Researcher: The target is the ribosome-associated translation inhibitor RaiA from Bacteroidota: MNVNVHSIHFDADVKLVSFIKEKLAKLDQFHDSILSGEVFLRLEHDGENRENKVVEIRLAVPGNDLFAKRQGKSFEEAAITTVEALRSQVARAKESPRKVS

The starting nanobody is: QVQLQESGGGLVQPGSSLRLSCAASGFTFSFYSMHWVRQAPGKGPEWVSIINANGNITNYATSVKGRFSISRDNPSKTLYLQMNSLRPEDSAVYYCARPIYEPDSDGYYSGGAGYRGQGTQVTVSS

Predicted structure:
Amino acid sequence: MNVNVHSIHFDADVKLVSFIKEKLAKLDQFHDSILSGEVFLRLEHDGENRENKVVEIRLAVPGNDLFAKRQGKSFEEAAITTVEALRSQVARAKESPRKVS
Amino acid sequence: QVQLQESGGGLVQPGSSLRLSCAASGFTFSFYSMHWVRQAPGKGPEWVSIINANGNITNYATSVKGRFSISRDNPSKTLYLQMNSLRPEDSAVYYCARPIYEPDSDGYYSGGAGYRGQGTQVTVSS
């Protein structure tokens, strides 16, 4: 899938971006209709919250998109949990054929 | 206040072209994939097309592939559907749709999940 990474009000490290793209690429093994992923990396503005790294990922899928957002102490940790949540949604999609409501 | 307003529908003859527009407001348009969905009388909604957030990746239902072209203009917050070689079976109310990204939403299910406008009627008849 094509992956776009947006770091909101900061410059993301190249290794972090590559890490996220690698984790998302594994989802193609489980779903052949994922067109693209939009990744949003941000810091929550809270001077005392040390778990302030947010990773939000939206997968463009024909018919309807998939979405997950997680927060953690590092972007890598948040990315891992976000991707795992998306994998769960991909698995559920295979159980229920695509509906048009 | 997500708002979507479709326009550009009408009554046309088979083989004609129409261009639909969808004006978006109340959200950061450039951050969302967008869809077109249509609903003919007596039928459920049918997914038509998707475009990703920056506009460089598109996909279409097989029934319209090669005839319809989705595009977007992010500065003007506008989504488009160019419909060529229109057929009577293309007659429907056309909706633009934005996905819902909320924790309690299953936002995954095709065709109906998300915000959409009032729709614009397209009628193709000889």

Where do they meet?

Modeller: Mainly on RaiA's strands and adjoining loops. Numbering each chain sequentially, the binder's CDR2 lies over target Leu35 and Ala60, while CDR1 and CDR3 converge on target Arg58 and Asp65. These structures and outcomes are model predictions, so experiments might show something different.

Researcher: What about S33Q with D106E?

Modeller: Binder Ser33 hydrogen-bonds to target Asp65, and Asp106 forms a salt bridge with target Arg92. The mutant ranks lower, so the starting design remains the reference. Its placement is uncertain; longer side chains may misalign either polar pairing.

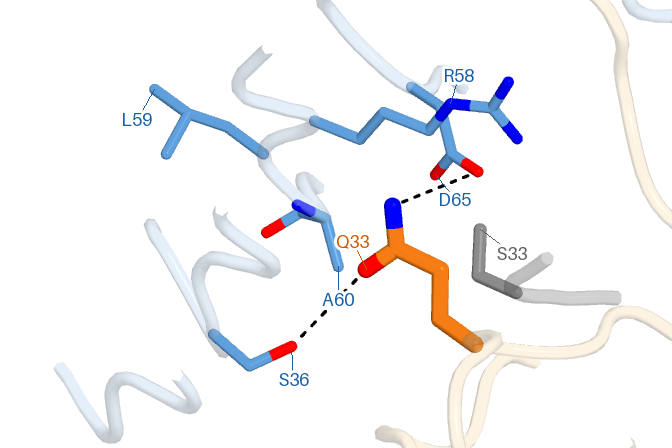
S33Q near target Arg58 and Asp65, with the old side chain gray, the new orange and target residues blue. Here and below, any dashes link polar atoms that lie close in one sampled model; only those that persist from model to model count as bonds in the text.

Researcher: And I57A?

Modeller: Ile57, in CDR2, rests against target Asn2 and Leu35. Predicted affinity increases, making this the reference. Alanine still touches Leu35, and binder Asn56 gains a hydrogen bond to Asn2, perhaps because less bulk lets the loop settle closer.

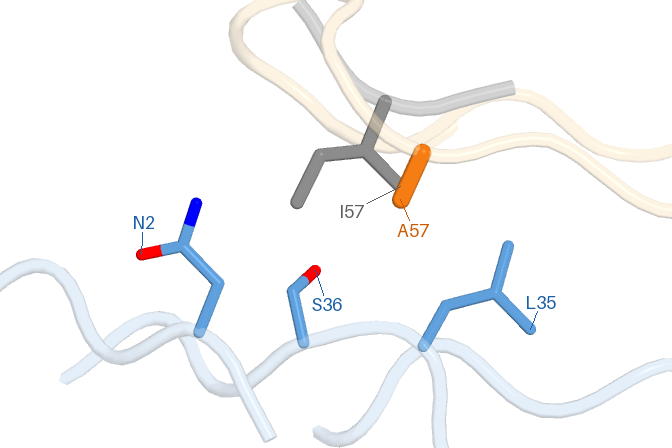
I57A beside target Asn2 and Leu35.

Researcher: How do S33L, P99G and G112E fare together?

Modeller: Binder Ser33 and Pro99 both meet target Asp65, while Gly112 grazes target Asn64. This mutant scores far below the reference and cannot be placed reliably. Leucine cannot replace serine's hydrogen bond, and glycine may loosen CDR3, though no substitution is isolated.

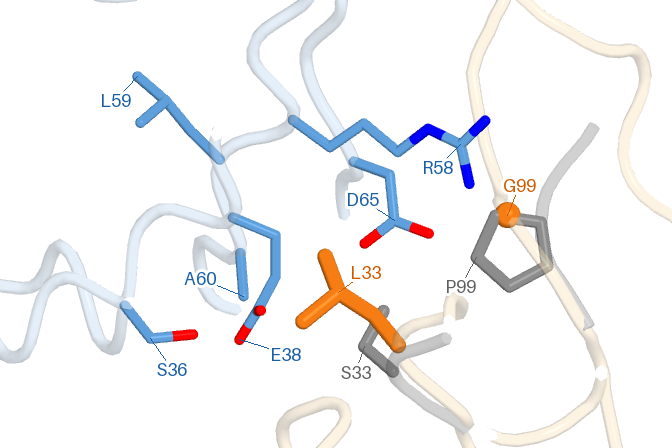
S33L and P99G near target Asp65.

Researcher: What happens with E102V and P103M?

Modeller: Both original CDR3 residues only brush target Phe67. The ranking hardly moves, so neither substitution is kept. Binder Met103 and Tyr109 now lie against Phe67, but that extra hydrophobic contact brings no evident benefit.

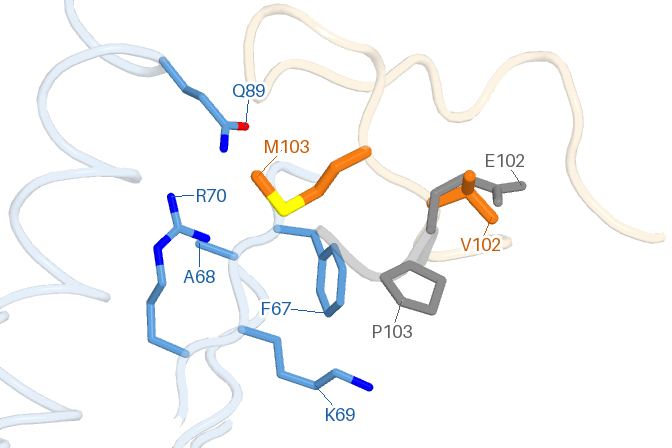
E102V and P103M near target Phe67 and Arg70.

Researcher: And F31W, in CDR1?

Modeller: Phe31 touches target His6 and Phe40, and its backbone hydrogen-bonds to target Arg58. Predicted affinity is about level, and phenylalanine stays. Tryptophan keeps only Phe40, and binder Val37 leaves target Val100. New contacts from binder Tyr108 and Tyr109 around target Asn64 and Asp65 may compensate.

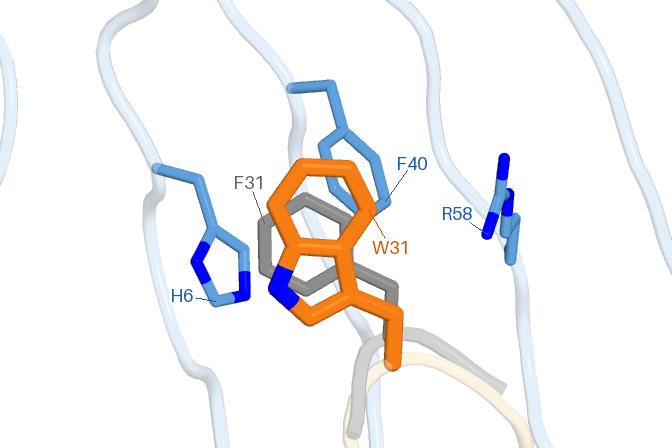
F31W with target His6, Phe40 and Arg58.

Researcher: What of Y32W with A57Y?

Modeller: Tyr32 leans on target Arg58, and Ala57 on target Leu35. The pair is expected to hurt greatly. No dependable arrangement emerges. Crowding is plausible, given that shrinking position 57 helps, but the tryptophan could also be responsible.

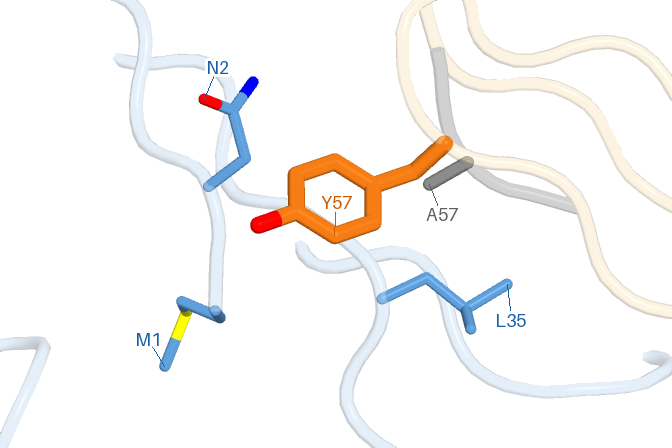
A57Y beside target Met1, Asn2 and Leu35.

Researcher: How about I50G, P99H and Y108D?

Modeller: Ile50 covers target Leu35, Ala60, Val61 and Pro62. Pro99 meets target Asp65, and Tyr108 skims target Leu66, Gln89 and Ala93. The mutant ranks far lower, with its contacts unresolved. Glycine may leave a hole over the hydrophobic patch, though the other substitutions could contribute.

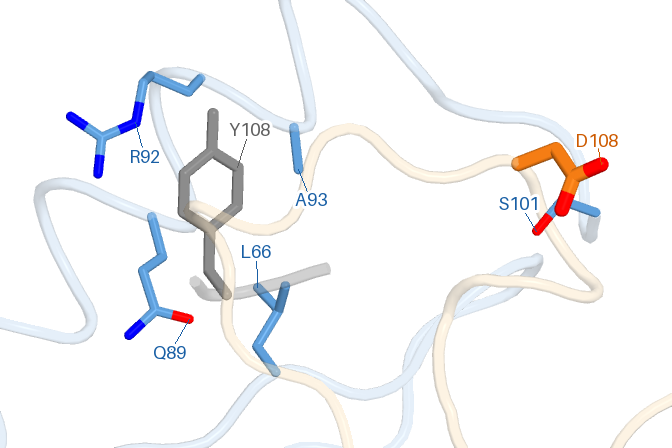
Y108D near target Leu66, Gln89 and Ala93.

Researcher: And S110N alone?

Modeller: In the reference, CDR3's Ser110 has no lasting target contact. The mutant scores about the same and is set aside. Asparagine just reaches target Gly63 and Asn64, probably too lightly to matter.

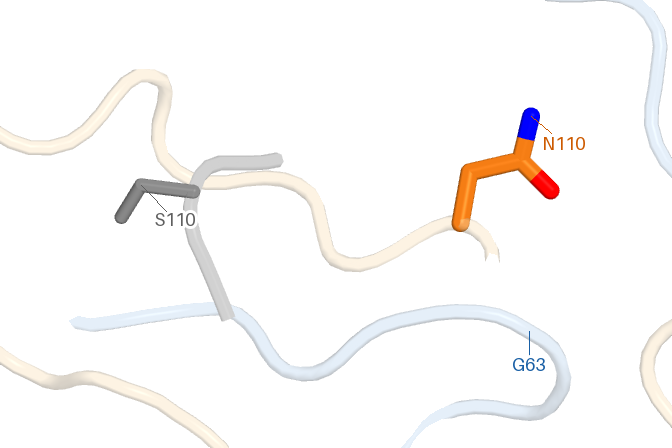
S110N near target Gly63.

Researcher: What do N52Y, Y109F and G112I do?

Modeller: Asn52, in CDR2, hydrogen-bonds to target Ser36. Tyr109 grazes target Asn64, Gln89 and Arg92, and binder Gly112 also brushes Asn64. Predicted affinity decreases. Phe109 meets target Phe67 and Ile112 skims target Ser101, but Tyr52 touches Ser36 without the hydrogen bond. Binder Ile50 and Pro45 lose contacts too, so the bulky tyrosine may be displacing the binder.

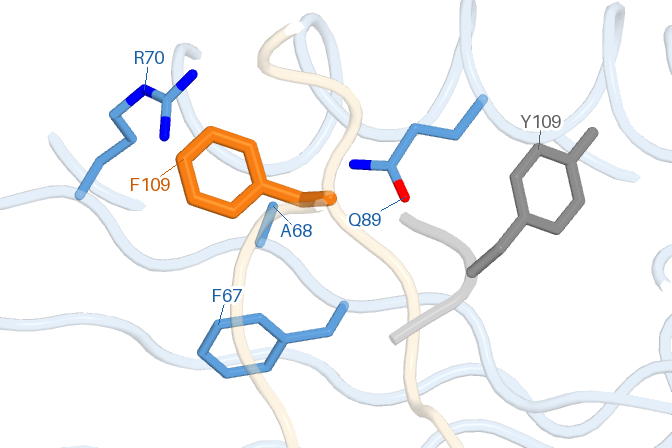
Y109F near target Phe67 and Gln89.

Researcher: And N56T with Y108R?

Modeller: Asn56 hydrogen-bonds to target Asn2, while Tyr108 sits loosely near target Gln89. Predicted binding is essentially unchanged, so the reference stands. Threonine preserves the bond, suggesting another small polar residue can serve there. Arg108 adds a backbone hydrogen bond with Gln89, without apparent gain.

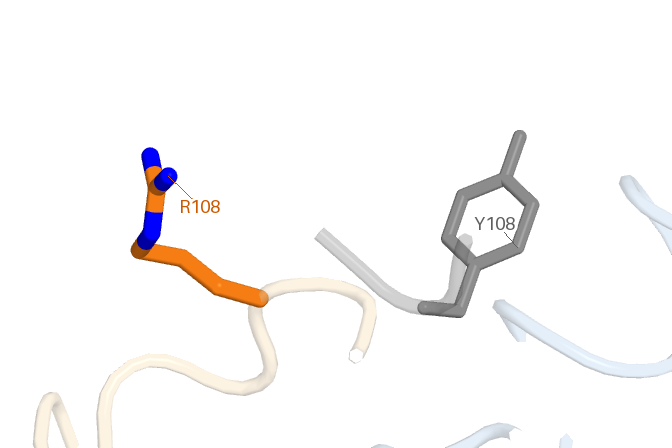
Y108R, with no target residue near enough to draw.

Researcher: What about Y101F, P103S and G114F, all in CDR3?

Modeller: Tyr101 lies against target Arg58, Asp65 and Phe67, hydrogen-bonding to Asp65. Binder Pro103 brushes Phe67, and Gly114 has no consistent partner. This mutant is predicted to bind better and becomes the reference. Phe101 keeps the packing without the bond, suggesting the ring matters more than the hydroxyl. Ser103 still grazes Phe67, and Phe114 lightly meets target Gly63 and Asn64. These contacts do not reveal which substitution helps.

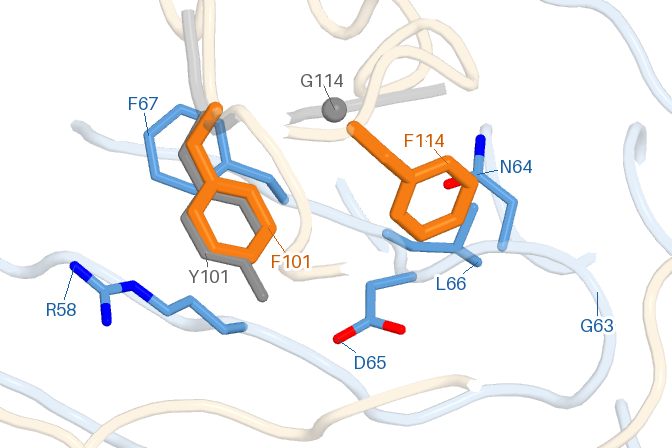
Y101F and G114F with target Arg58, Asn64, Asp65 and Phe67.

Researcher: How does F31L with N59I compare?

Modeller: Phe31 sits on target His6 and Phe40, and CDR2's Asn59 on target Leu35 and Pro62. The mutant scores below the reference. Leu31 loses His6, while Ile59 adds the target's own Ser33. Binder Asn52 gains contact with Leu35 but loses its hydrogen bond to target Ser36. Either loss might explain the drop.

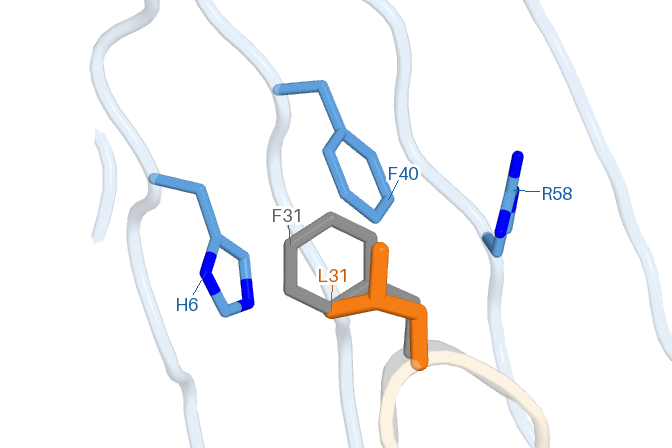
F31L with target His6, Phe40 and Arg58.

Researcher: And T58S?

Modeller: Thr58, in CDR2, makes only glancing contact with target Leu35. The mutant ranks alongside the reference, which stays. Serine makes the same light contact, so the methyl group seems unimportant.

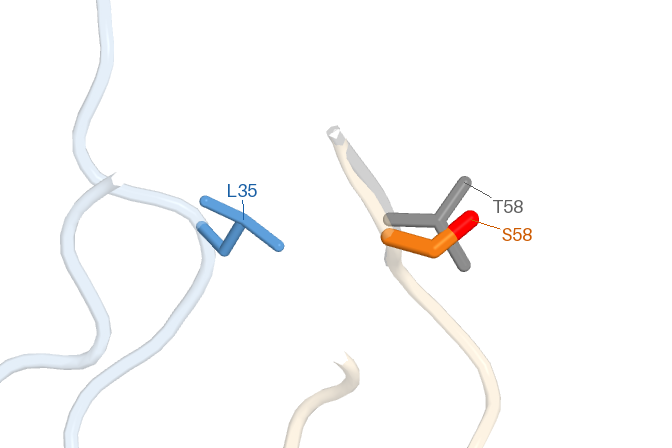
T58S beside target Leu35.

Researcher: What comes of F31Y with F101W?

Modeller: These phenylalanines cover target His6 and Phe40, and target Arg58, Asp65 and Phe67, respectively. Predicted affinity decreases sharply. Both new rings keep the same partners, so the contacts offer no explanation.

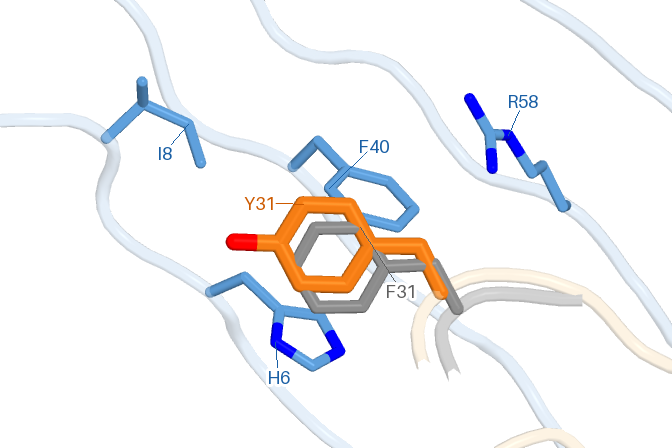
F31Y near target His6, Ile8 and Phe40.

Researcher: And I50R?

Modeller: Ile50, in CDR2, nestles against target Leu35, Ala60 and Val61. The mutant is predicted to bind far worse, and no trustworthy complex forms. A long, charged side chain probably fits poorly on this nonpolar patch, where it would have to shed water.

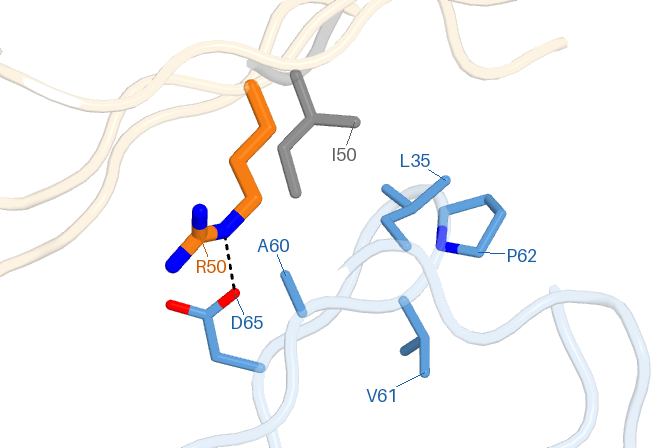
I50R with target Leu35, Ala60 and Val61.

Researcher: What about N59L with S110N?

Modeller: Asn59 touches target Leu35 and Pro62, while Ser110 now skims target Asn64 and Gln89. The mutant ranks lower. Leu59 keeps its partners and Asn110 has no steady ones, but binder Asn52 again loses its bond to target Ser36. Since S110N alone is neutral on an earlier reference, position 59 is the likelier cause.

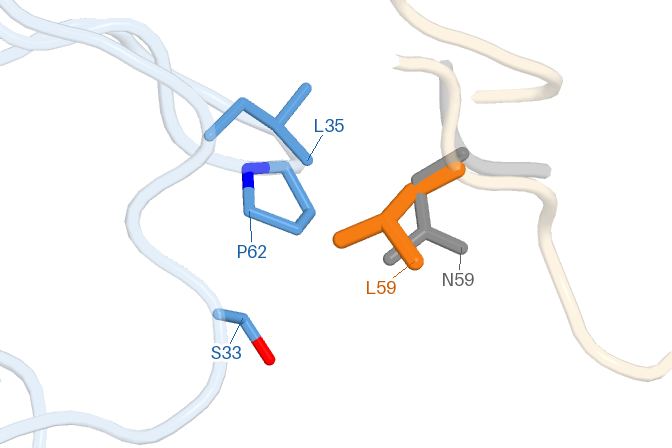
N59L beside target Ser33, Leu35 and Pro62.

Researcher: And N54D with S103V?

Modeller: Asn54, in CDR2, just reaches target Asn4, as Ser103 does target Phe67. The pair is expected to help, and both are kept. Asp54 hydrogen-bonds to Asn4, and Val103 sets a nonpolar side chain against Phe67. Together these may outweigh Asp54's closeness to the similarly charged target Glu38 and the loss of binder Asn56's bond to target Asn2.

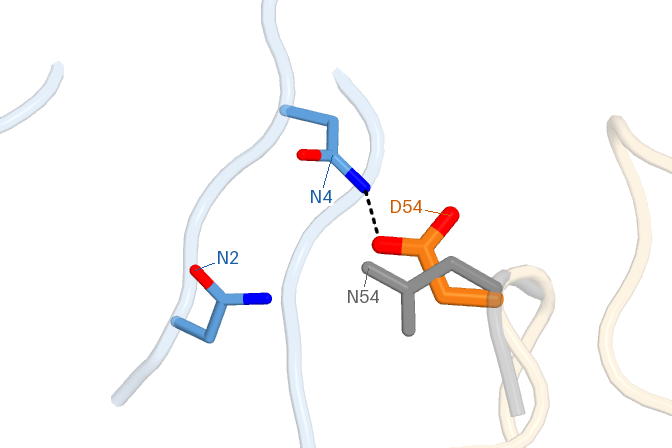
N54D near target Asn2 and Asn4.

Researcher: Which design comes out best overall?

Modeller: The one carrying N54D, I57A, Y101F, P103V and G114F, which ranks far higher than the start and has a confidently predicted interface: QVQLQESGGGLVQPGSSLRLSCAASGFTFSFYSMHWVRQAPGKGPEWVSIINADGNATNYATSVKGRFSISRDNPSKTLYLQMNSLRPEDSAVYYCARPIFEVDSDGYYSGGAFYRGQGTQVTVSS

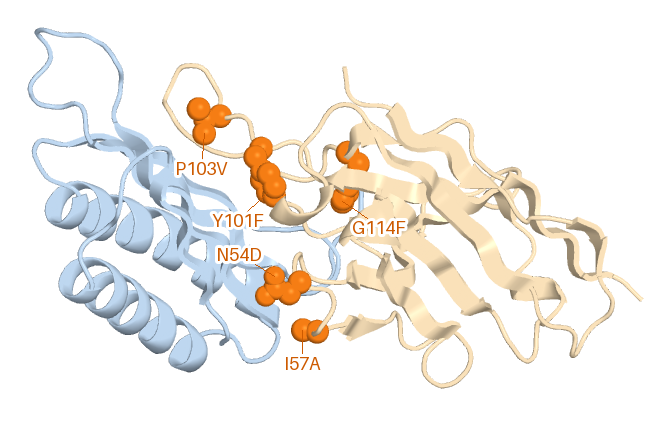
The final complex, with the target pale blue, the binder pale orange and side chains that differ from the start as orange spheres.

Researcher: So what does RaiA want from a binder?

Modeller: Over target Leu35 and Ala60, the predictions favor hydrophobic Ile50 and a small residue at binder position 57. Single substitutions support both points. They also favor compact polar partners: binder Ser33 and His35 bonding to target Asp65, with Pro99 alongside, and binder Asn52 bonding to target Ser36, apparently supported by Asn59.

Phenylalanine suits binder position 31, against target His6 and Phe40, and position 101, against target Arg58 and Phe67. Binder Asp54 and Val103 are favored as a pair, reaching target Asn4 and Phe67.

Avoid arginine at binder position 50. With less certainty, because the substitutions come in groups, avoid glycine there, extra bulk at 33, 52, 57 or 101, replacing Pro99, and aliphatic side chains at 59. Added contacts at the edge of the site do not by themselves raise predicted affinity.